User: The target is a DUF4065 domain-containing protein from Alphaproteobacteria.

Target sequence: MSDFKIEEVINIIQDAGGKIVGRTRLQKIAYLLTATGLDGNFSFSYKHYGPFSETLASSAEIGALVGKLNEVQKQTSWGGTYSIYTADENAQEKDHSARSMLASIASDSNSIELELAATAVFLAYEGYEDAWEETAQRKPEKASPEHLENAKTLLKKLATVSVPRPLPTTLLN

Starting minibinder: MSPAERRREKERLEREAGERVARENEEAARTGRAEVIRRVQRKTAKFIRKLGSERLEEKFKRKYGYTDEEYEELVRSP

Predicted starting complex, target first:
Amino acid sequence: MSDFKIEEVINIIQDAGGKIVGRTRLQKIAYLLTATGLDGNFSFSYKHYGPFSETLASSAEIGALVGKLNEVQKQTSWGGTYSIYTADENAQEKDHSARSMLASIASDSNSIELELAATAVFLAYEGYEDAWEETAQRKPEKASPEHLENAKTLLKKLATVSVPRPLPTTLLN
Amino acid sequence: MSPAERRREKERLEREAGERVARENEEAARTGRAEVIRRVQRKTAKFIRKLGSERLEEKFKRKYGYTDEEYEELVRSP
């Protein structure tokens, strides 16, 4: 248990409104909380698919298996699966904090646009001169002009939240 | 929008989001993300073994489709 941060995962699900559909969305929401300084419990690194925290993934997995974290698996019509993470109903009365505002905006967004936005934030902090262009090069099948514009709009919405570490201004033009 | 219409719209959006995630998971099995996923599963399996719970080990094997032999290899790997 000491190697896992299960309560911290539960807190993120609660901040997002009590439900997060998919492990990938959980990772991106958690990354944006981290990048803005609203959470400090998980370290993120870039893999081929964008920012990822193995500690977050392990904590969610263990929490679900031991029953501390609610996870429901669903099947698609073609036999694929996905997970829905939920938090205790009693936690729905949380504050209108910066965490809850940012996590809710991210949770309500399109999955492709959330991924593009999180990737762009990560690459900007890594020092890429044009983080949006680098994002598009790494994700060409996802980075349509419409998706990129909506991802930029998403970041502008996120930037309305008062946070300890403002999003890079180069992404908000 | 009525409460009933709002519920149906939420359910539709949730299903669409889940189907997107399922496609991403299938792509991950065909890309470099498989190694990270296996690493997370190995850490989980080792933890369950330390707990000594047969029930959790069976739950893990059923969830991820491991045979008994595959599970033992996972737990014993470095």
């Amino acid at each position: 248990m000491s190697d896992f941060k299960i309560e911290e995962v539960i807190n993120i699900i609660q901040d997002a409104g009590g439900k997060i559909v998919g492990r990938t969305r959980l990772q991106k929401i958690a990354y944006l909380l981290t990048a803005t300084g609203l959470d400090g419990n998980f370290s993120f690194s870039y893999k081929h698919y964008g920012p990822f925290s193995e500690t977050l993934a392990s904590s969610a997995e263990i929490g679900a298996l031991v029953g501390k974290l609610n996870e429901v698996q669903k099947q698609t019509s073609w036999g694929g699966t996905y997970s829905i993470y939920t938090a205790d109903e009693n936690a729905q009365e949380k504050d209108h904090s910066a965490r809850s505002m940012l996590a809710s905006i991210a949770s309500d967004s399109n999955s492709i646009e959330l991924e593009l936005a999180a990737t762009a934030v990560f690459l900007a902090y890594e020092g890429y001169e044009d983080a949006w262009e680098e994002t598009a090069q790494r994700k060409p099948e996802k980075a349509s002009p419409e998706h990129l514009e909506n991802a930029k709009t998403l970041l502008k919405k996120l930037a309305t939240v008062s946070v300890p570490r403002p999003l890079p201004t180069t992404l908000l033009n | 929008m009525s409460p009933a219409e709002r519920r149906r719209e939420k359910e539709r959006l949730e299903r669409e989001a889940g189907e997107r995630v399922a496609r991403e998971n299938e792509e991950a099995a065909r890309t470099g993300r498989a190694e990270v996923i296996r690493r997370v599963q190995r850490k989980t399996a080792k933890f369950i073994r330390k707990l000594g719970s047969e029930r959790l080990e069976e739950k893990f094997k059923r969830k991820y489709g491991y045979t008994d032999e595959e599970y033992e290899e996972l737990v014993r790997s470095p």

Model: All structures and binding effects discussed here are computed predictions, not experimental measurements.

User: What happens with Phe47 to Val and Lys59 to Phe in the binder?

Model: Predicted affinity falls sharply, so the starting sequence remains the working design. Originally, Phe47 in helix 2 rests against target Phe4 and Ile62, while Lys59 in helix 3 touches target Leu65 and hydrogen-bonds to its backbone. The variant cannot be placed reliably on the target, and the loss cannot be assigned to either substitution alone.

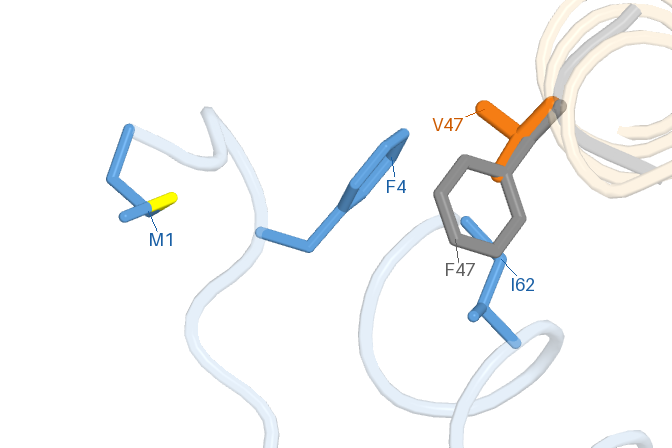
Phe47 to Val near target Met1, Phe4 and Ile62, with the old side chain gray, the new one orange and target residues blue. In every panel, a dashed line is a polar contact in that particular model; the discussion ignores those that don't recur across predictions.

User: What about Phe47 to Ile, with Arg33 to Met?

Model: This ranks about the same and is not kept. In helix 2, Ile47 preserves the contacts with target Phe4 and Ile62, and Met33 lies against target Tyr49 as arginine does. An aromatic ring seems dispensable at position 47.

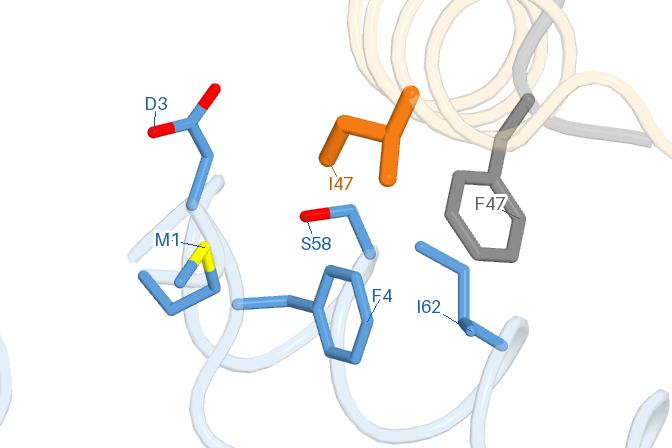
Phe47 to Ile beside target Phe4, Ser58 and Ile62.

User: And Arg33 to Val alone?

Model: Predicted affinity holds steady, and Arg33 stays. Both side chains meet target Tyr49, suggesting that this contact needs neither length nor positive charge.

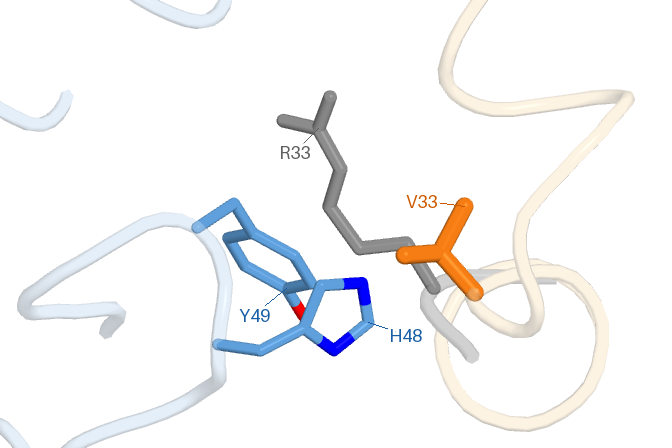
Arg33 to Val near target His48 and Tyr49.

User: How do Val21 to Met and Lys43 to Gln fare?

Model: They leave the ranking essentially unchanged and are set aside. In helix 1, Met21 still touches target Gly22 but trades target Tyr82 for Thr24. In helix 2, Gln43 gives up contact with target Phe4 for a hydrogen bond to target Ser58. These exchanges may roughly cancel.

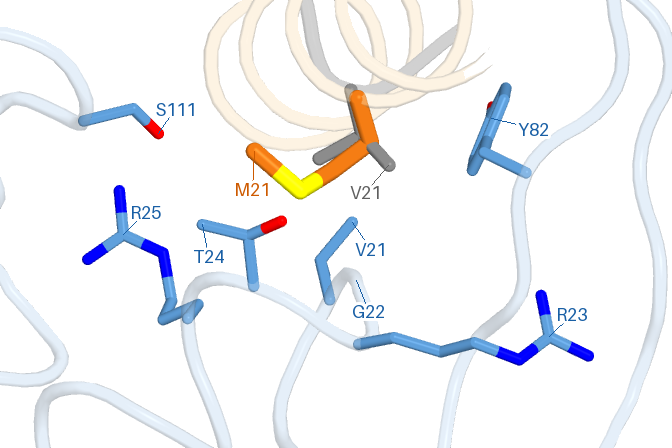
Val21 to Met among target Gly22, Thr24 and Tyr82.

User: What do Val40 to Met and Ile48 to Leu do?

Model: The pair underperforms in silico and is dropped. In the working design's helix 2, Val40 sits against target Ala57, and Ile48 only grazes target Leu65. Methionine might be too long for its site, but the variant has no dependable modelled placement to show the cause.

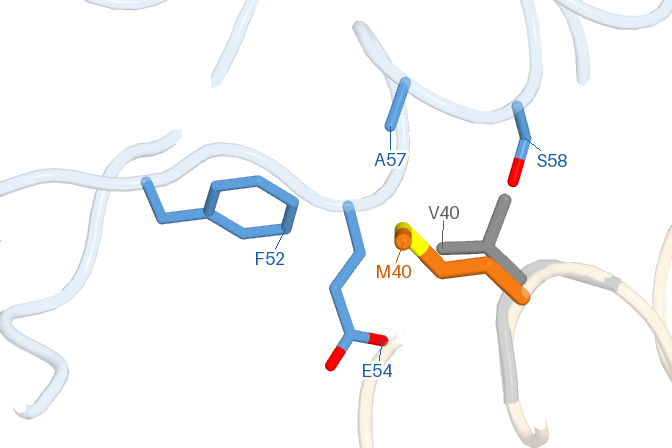
Val40 to Met near target Phe52, Glu54, Ala57 and Ser58.

User: Does Lys63 to Ser change anything?

Model: Predicted affinity is much the same, so Lys63 remains. This helix 3 lysine forms salt bridges with target Glu61 and Glu71 but lies near the positive target Arg23. Serine removes both attraction and repulsion, which may balance. Target Glu61 also switches its hydrogen bond from binder Tyr64 to Thr44.

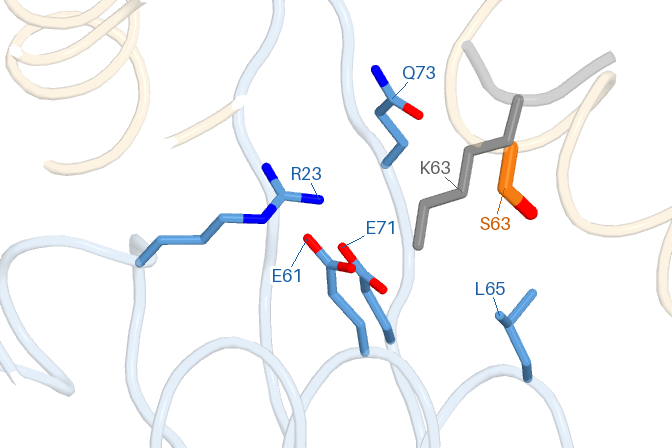
Lys63 to Ser with target Arg23, Glu61 and Glu71.

User: How about Val21 to Ile?

Model: It ranks level with the working design and is not adopted. Isoleucine keeps the contacts with target Gly22 and Tyr82 and reaches the target's own Val21, without evident benefit.

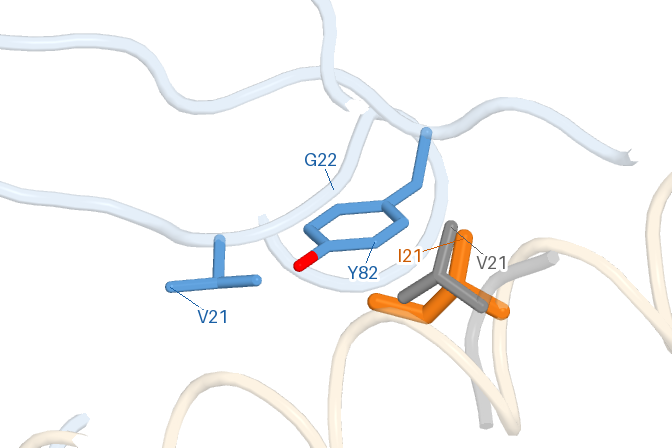
Binder Val21 to Ile beside target Val21, Gly22 and Tyr82.

User: And Thr44 to Val?

Model: Predicted affinity rises greatly, and this becomes the working design. Thr44, in helix 2, lies against target Glu61 and Ile62. Val44 meets target Ser58 and Ile62, and binder Val40 now reaches that serine too. Valine has nearly the shape of threonine, with a methyl replacing the hydroxyl. The likely advantage is a nonpolar surface against the isoleucine, without the cost of burying a polar group.

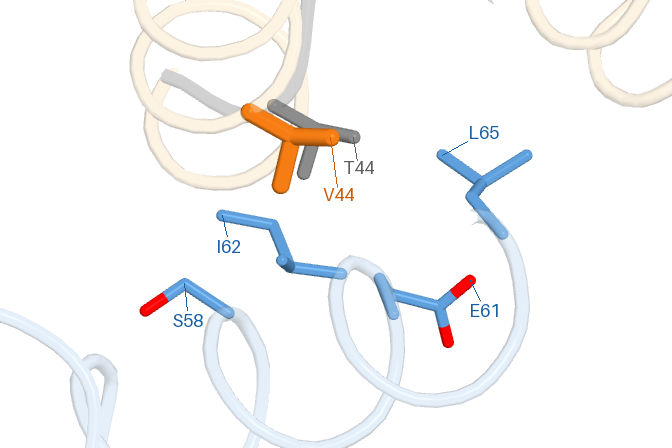
Thr44 to Val among target Ser58, Glu61, Ile62 and Leu65.

User: What follows from Gly18 to Ala with Glu19 to Arg?

Model: The ranking hardly moves, and neither is kept. In helix 1, Gly18 skims target Val21 and Tyr82, while Glu19 rests on target Thr76 and Trp78. Neither replacement holds a stable contact, the binder shifts, and its Glu14 loses a salt bridge to target Lys19. The contacts do not explain why this costs so little.

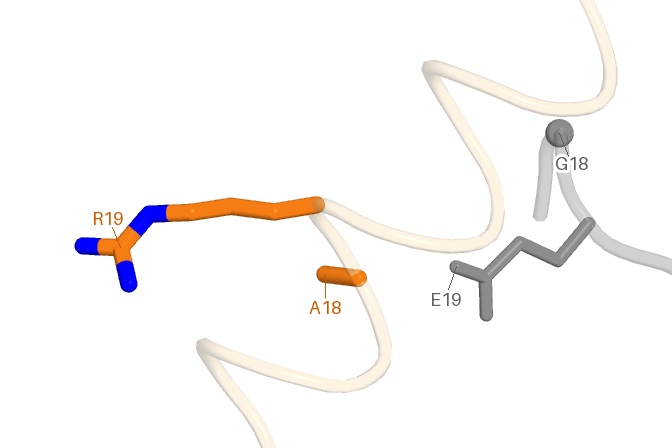
Gly18 to Ala and Glu19 to Arg, with the old binder overlaid on the new pose.

User: What about Arg20 to His with Arg33 to Met?

Model: Together they are expected to enhance affinity, and both join Val44 in the working design. His20 in helix 1 keeps arginine's contact with target Ile112 and adds Ser111. Met33 extends from target Tyr49 to Lys47 and Phe52, where a flexible, uncharged chain plausibly suits the aromatic rings and nearby positive charge. Neither substitution appears alone, so the credit stays with the pair.

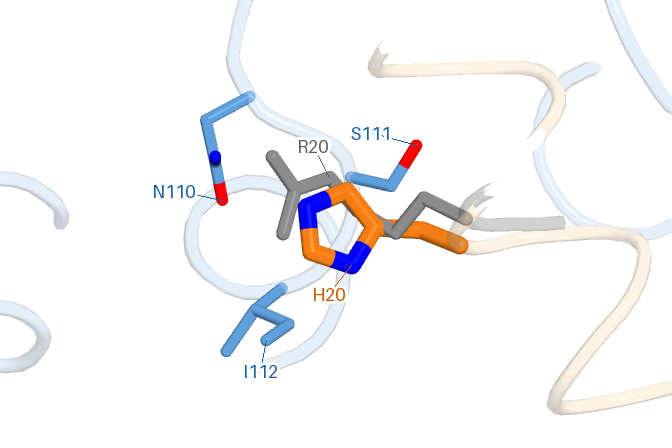
Arg20 to His near target Asn110, Ser111 and Ile112.

User: How do Ala17 to Asp and Leu56 to Met compare?

Model: Predicted affinity decreases, so both are discarded. Ala17 in helix 1 nestles against target Val21 and Arg25, whereas aspartate makes a salt bridge with that arginine and hydrogen-bonds to target Ser111. Position 56 in helix 3 touches target Val66 either way. Stripping water from aspartate may cost more than its bonds repay, though Met56 could also contribute.

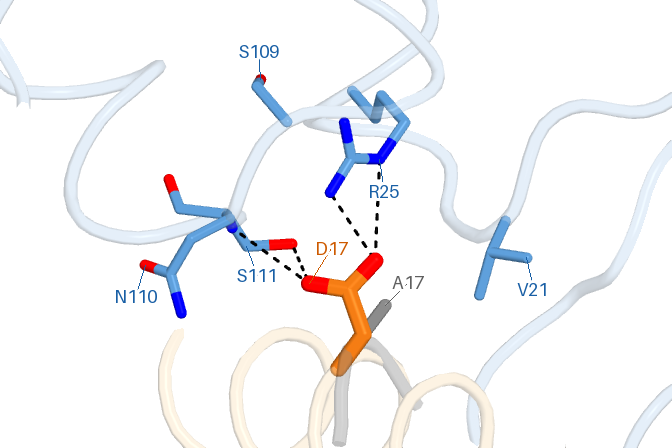
Ala17 to Asp beside target Val21, Arg25 and Ser111.

User: And Glu19 to Asp?

Model: It performs comparably in silico, and Glu19 stays. The shorter acid loses contact with target Thr76 but still hydrogen-bonds to target Trp78 and leans on its ring, so either length seems acceptable.

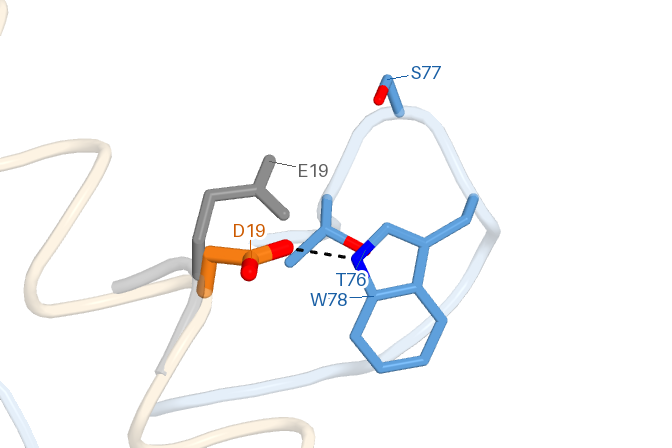
Glu19 to Asp with target Thr76, Ser77 and Trp78.

User: What is the effect of Arg23 to Phe and Val36 to Met?

Model: This variant ranks worse and is not carried forward. Binder Arg23 in helix 1 only brushes target Trp78, while phenylalanine reaches target Glu141 and Lys142. Met36 in helix 2 retains target Phe52 and Glu54 but exchanges Lys47 for Tyr49. Binder Glu19 also loses its hydrogen bond to target Trp78, so the new contacts may disturb the surrounding fit.

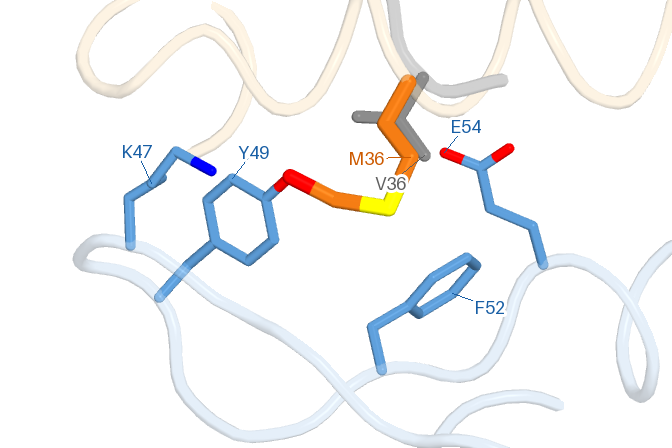
Val36 to Met among target Lys47, Tyr49, Phe52 and Glu54.

User: What about Glu27 to Val with Lys43 to His?

Model: No real change in affinity is predicted, and the working design stands. Glu27 in helix 1 has only a glancing contact with target Tyr49, while Lys43 touches target Phe4 and forms a salt bridge with target Asp3. Neither replacement engages the target consistently, suggesting that these contacts contribute little.

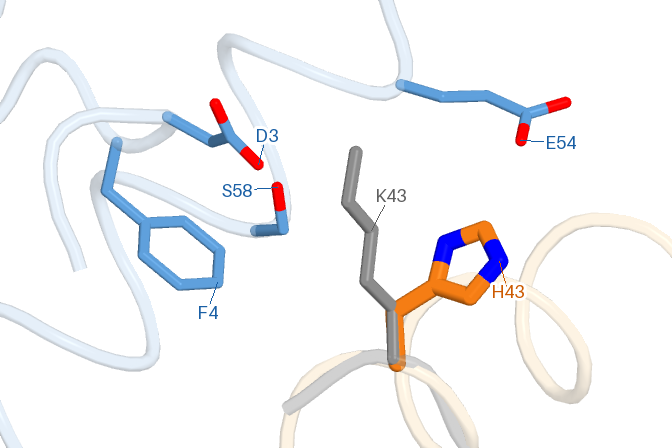
Lys43 to His near target Asp3, Phe4, Glu54 and Ser58.

User: And Glu24 to Val with Asn25 to Thr?

Model: These are expected to reduce affinity and are left out. In helix 1, Glu24 hydrogen-bonds to target Thr24, despite lying near the like-charged target Glu115, and Asn25 bonds to the backbone of target Thr81. Both bonds disappear. That may explain the decline, as may placing two beta-branched residues side by side in a helix.

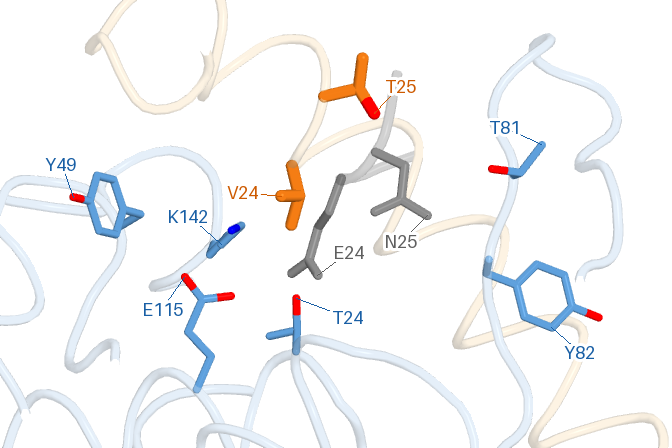
Glu24 to Val and Asn25 to Thr near target Thr24, Thr81 and Glu115.

User: How do Val21 to Ala and Phe47 to Glu fare?

Model: Predicted affinity increases, and both enter the working design. Ala21 keeps contact with target Tyr82 while releasing target Gly22 and Arg25. Glu47 lies against target Phe4 and Ile62 as phenylalanine does, and adds a hydrogen bond to the backbone of target Met1. Its carbon stem may supply the packing while its tip finds a polar partner, but its effect cannot be separated from that of Ala21.

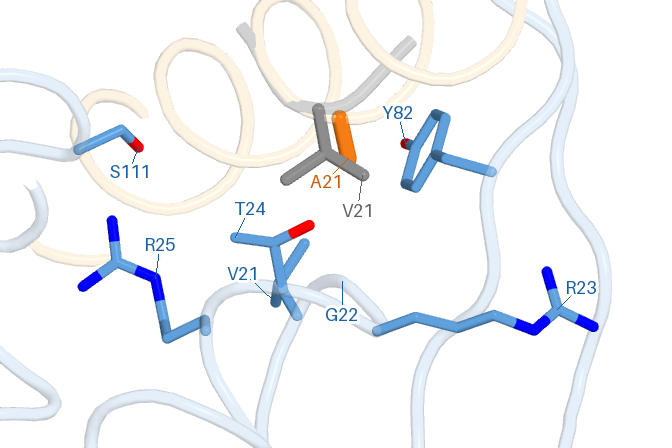
Val21 to Ala beside target Gly22, Arg25 and Tyr82.

User: What happens with Ala17 to Gly and Val36 to Leu?

Model: The variant underperforms in silico and is not retained. Gly17 loses most of alanine's contact with target Val21, and glycine tends to loosen helices. Leu36, like methionine, keeps target Phe52 and Glu54 but swaps Lys47 for Tyr49. Either substitution could be responsible.

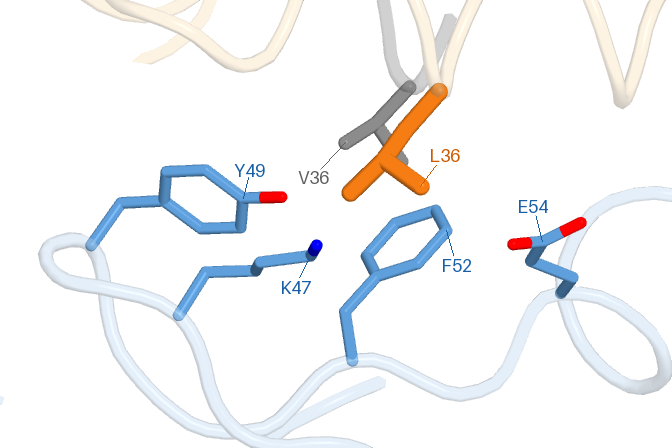
Val36 to Leu among target Lys47, Tyr49, Phe52 and Glu54.

User: Which design ranks best overall?

Model: The one combining Arg20 to His, Val21 to Ala, Arg33 to Met, Thr44 to Val and Phe47 to Glu. It far outperforms the start in silico, with a confidently predicted interface.

Final sequence: MSPAERRREKERLEREAGEHAARENEEAARTGMAEVIRRVQRKVAKEIRKLGSERLEEKFKRKYGYTDEEYEELVRSP

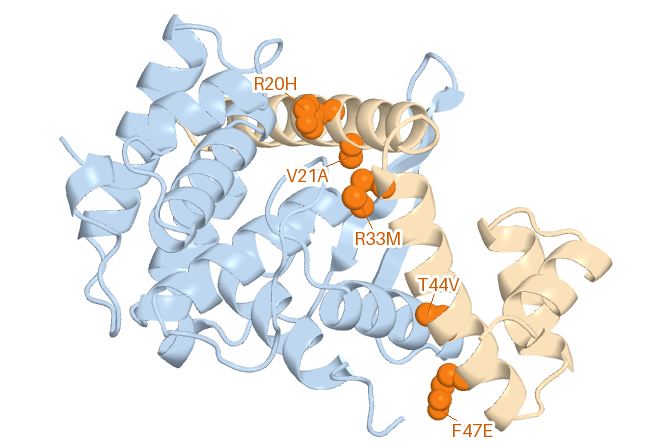
The final complex, with the target pale blue, the binder pale orange and side chains that differ from the start as orange spheres.

User: What does this target want from a binder?

Model: The predictions most clearly favor a compact nonpolar side chain at binder position 44, against target Ser58 and Ile62. Along the same helix, they favor keeping Val36 and Val40, with Met33 by target Tyr49 and Phe52, and Glu47 combining packing with a backbone hydrogen bond. Support for Met33 comes jointly with His20, on target Ser111 and Ile112, and support for Glu47 jointly with the small Ala21, on target Tyr82.

In helix 1, the preferred design keeps Ala17 and the hydrogen-bonding Glu24 and Asn25. In helix 3, Lys59 bonds to the backbone of target Leu65, and Tyr64 to target Glu61. Binder positions 19, 27, 43 and 63 appear tolerant.

On the evidence of paired substitutions, the predictions disfavor longer side chains at 36 and 40, aspartate or glycine at 17, removing the hydrogen bonds at 24 and 25, and especially Val47 with Phe59. They favor a close chemical fit over simply adding bulk or salt bridges.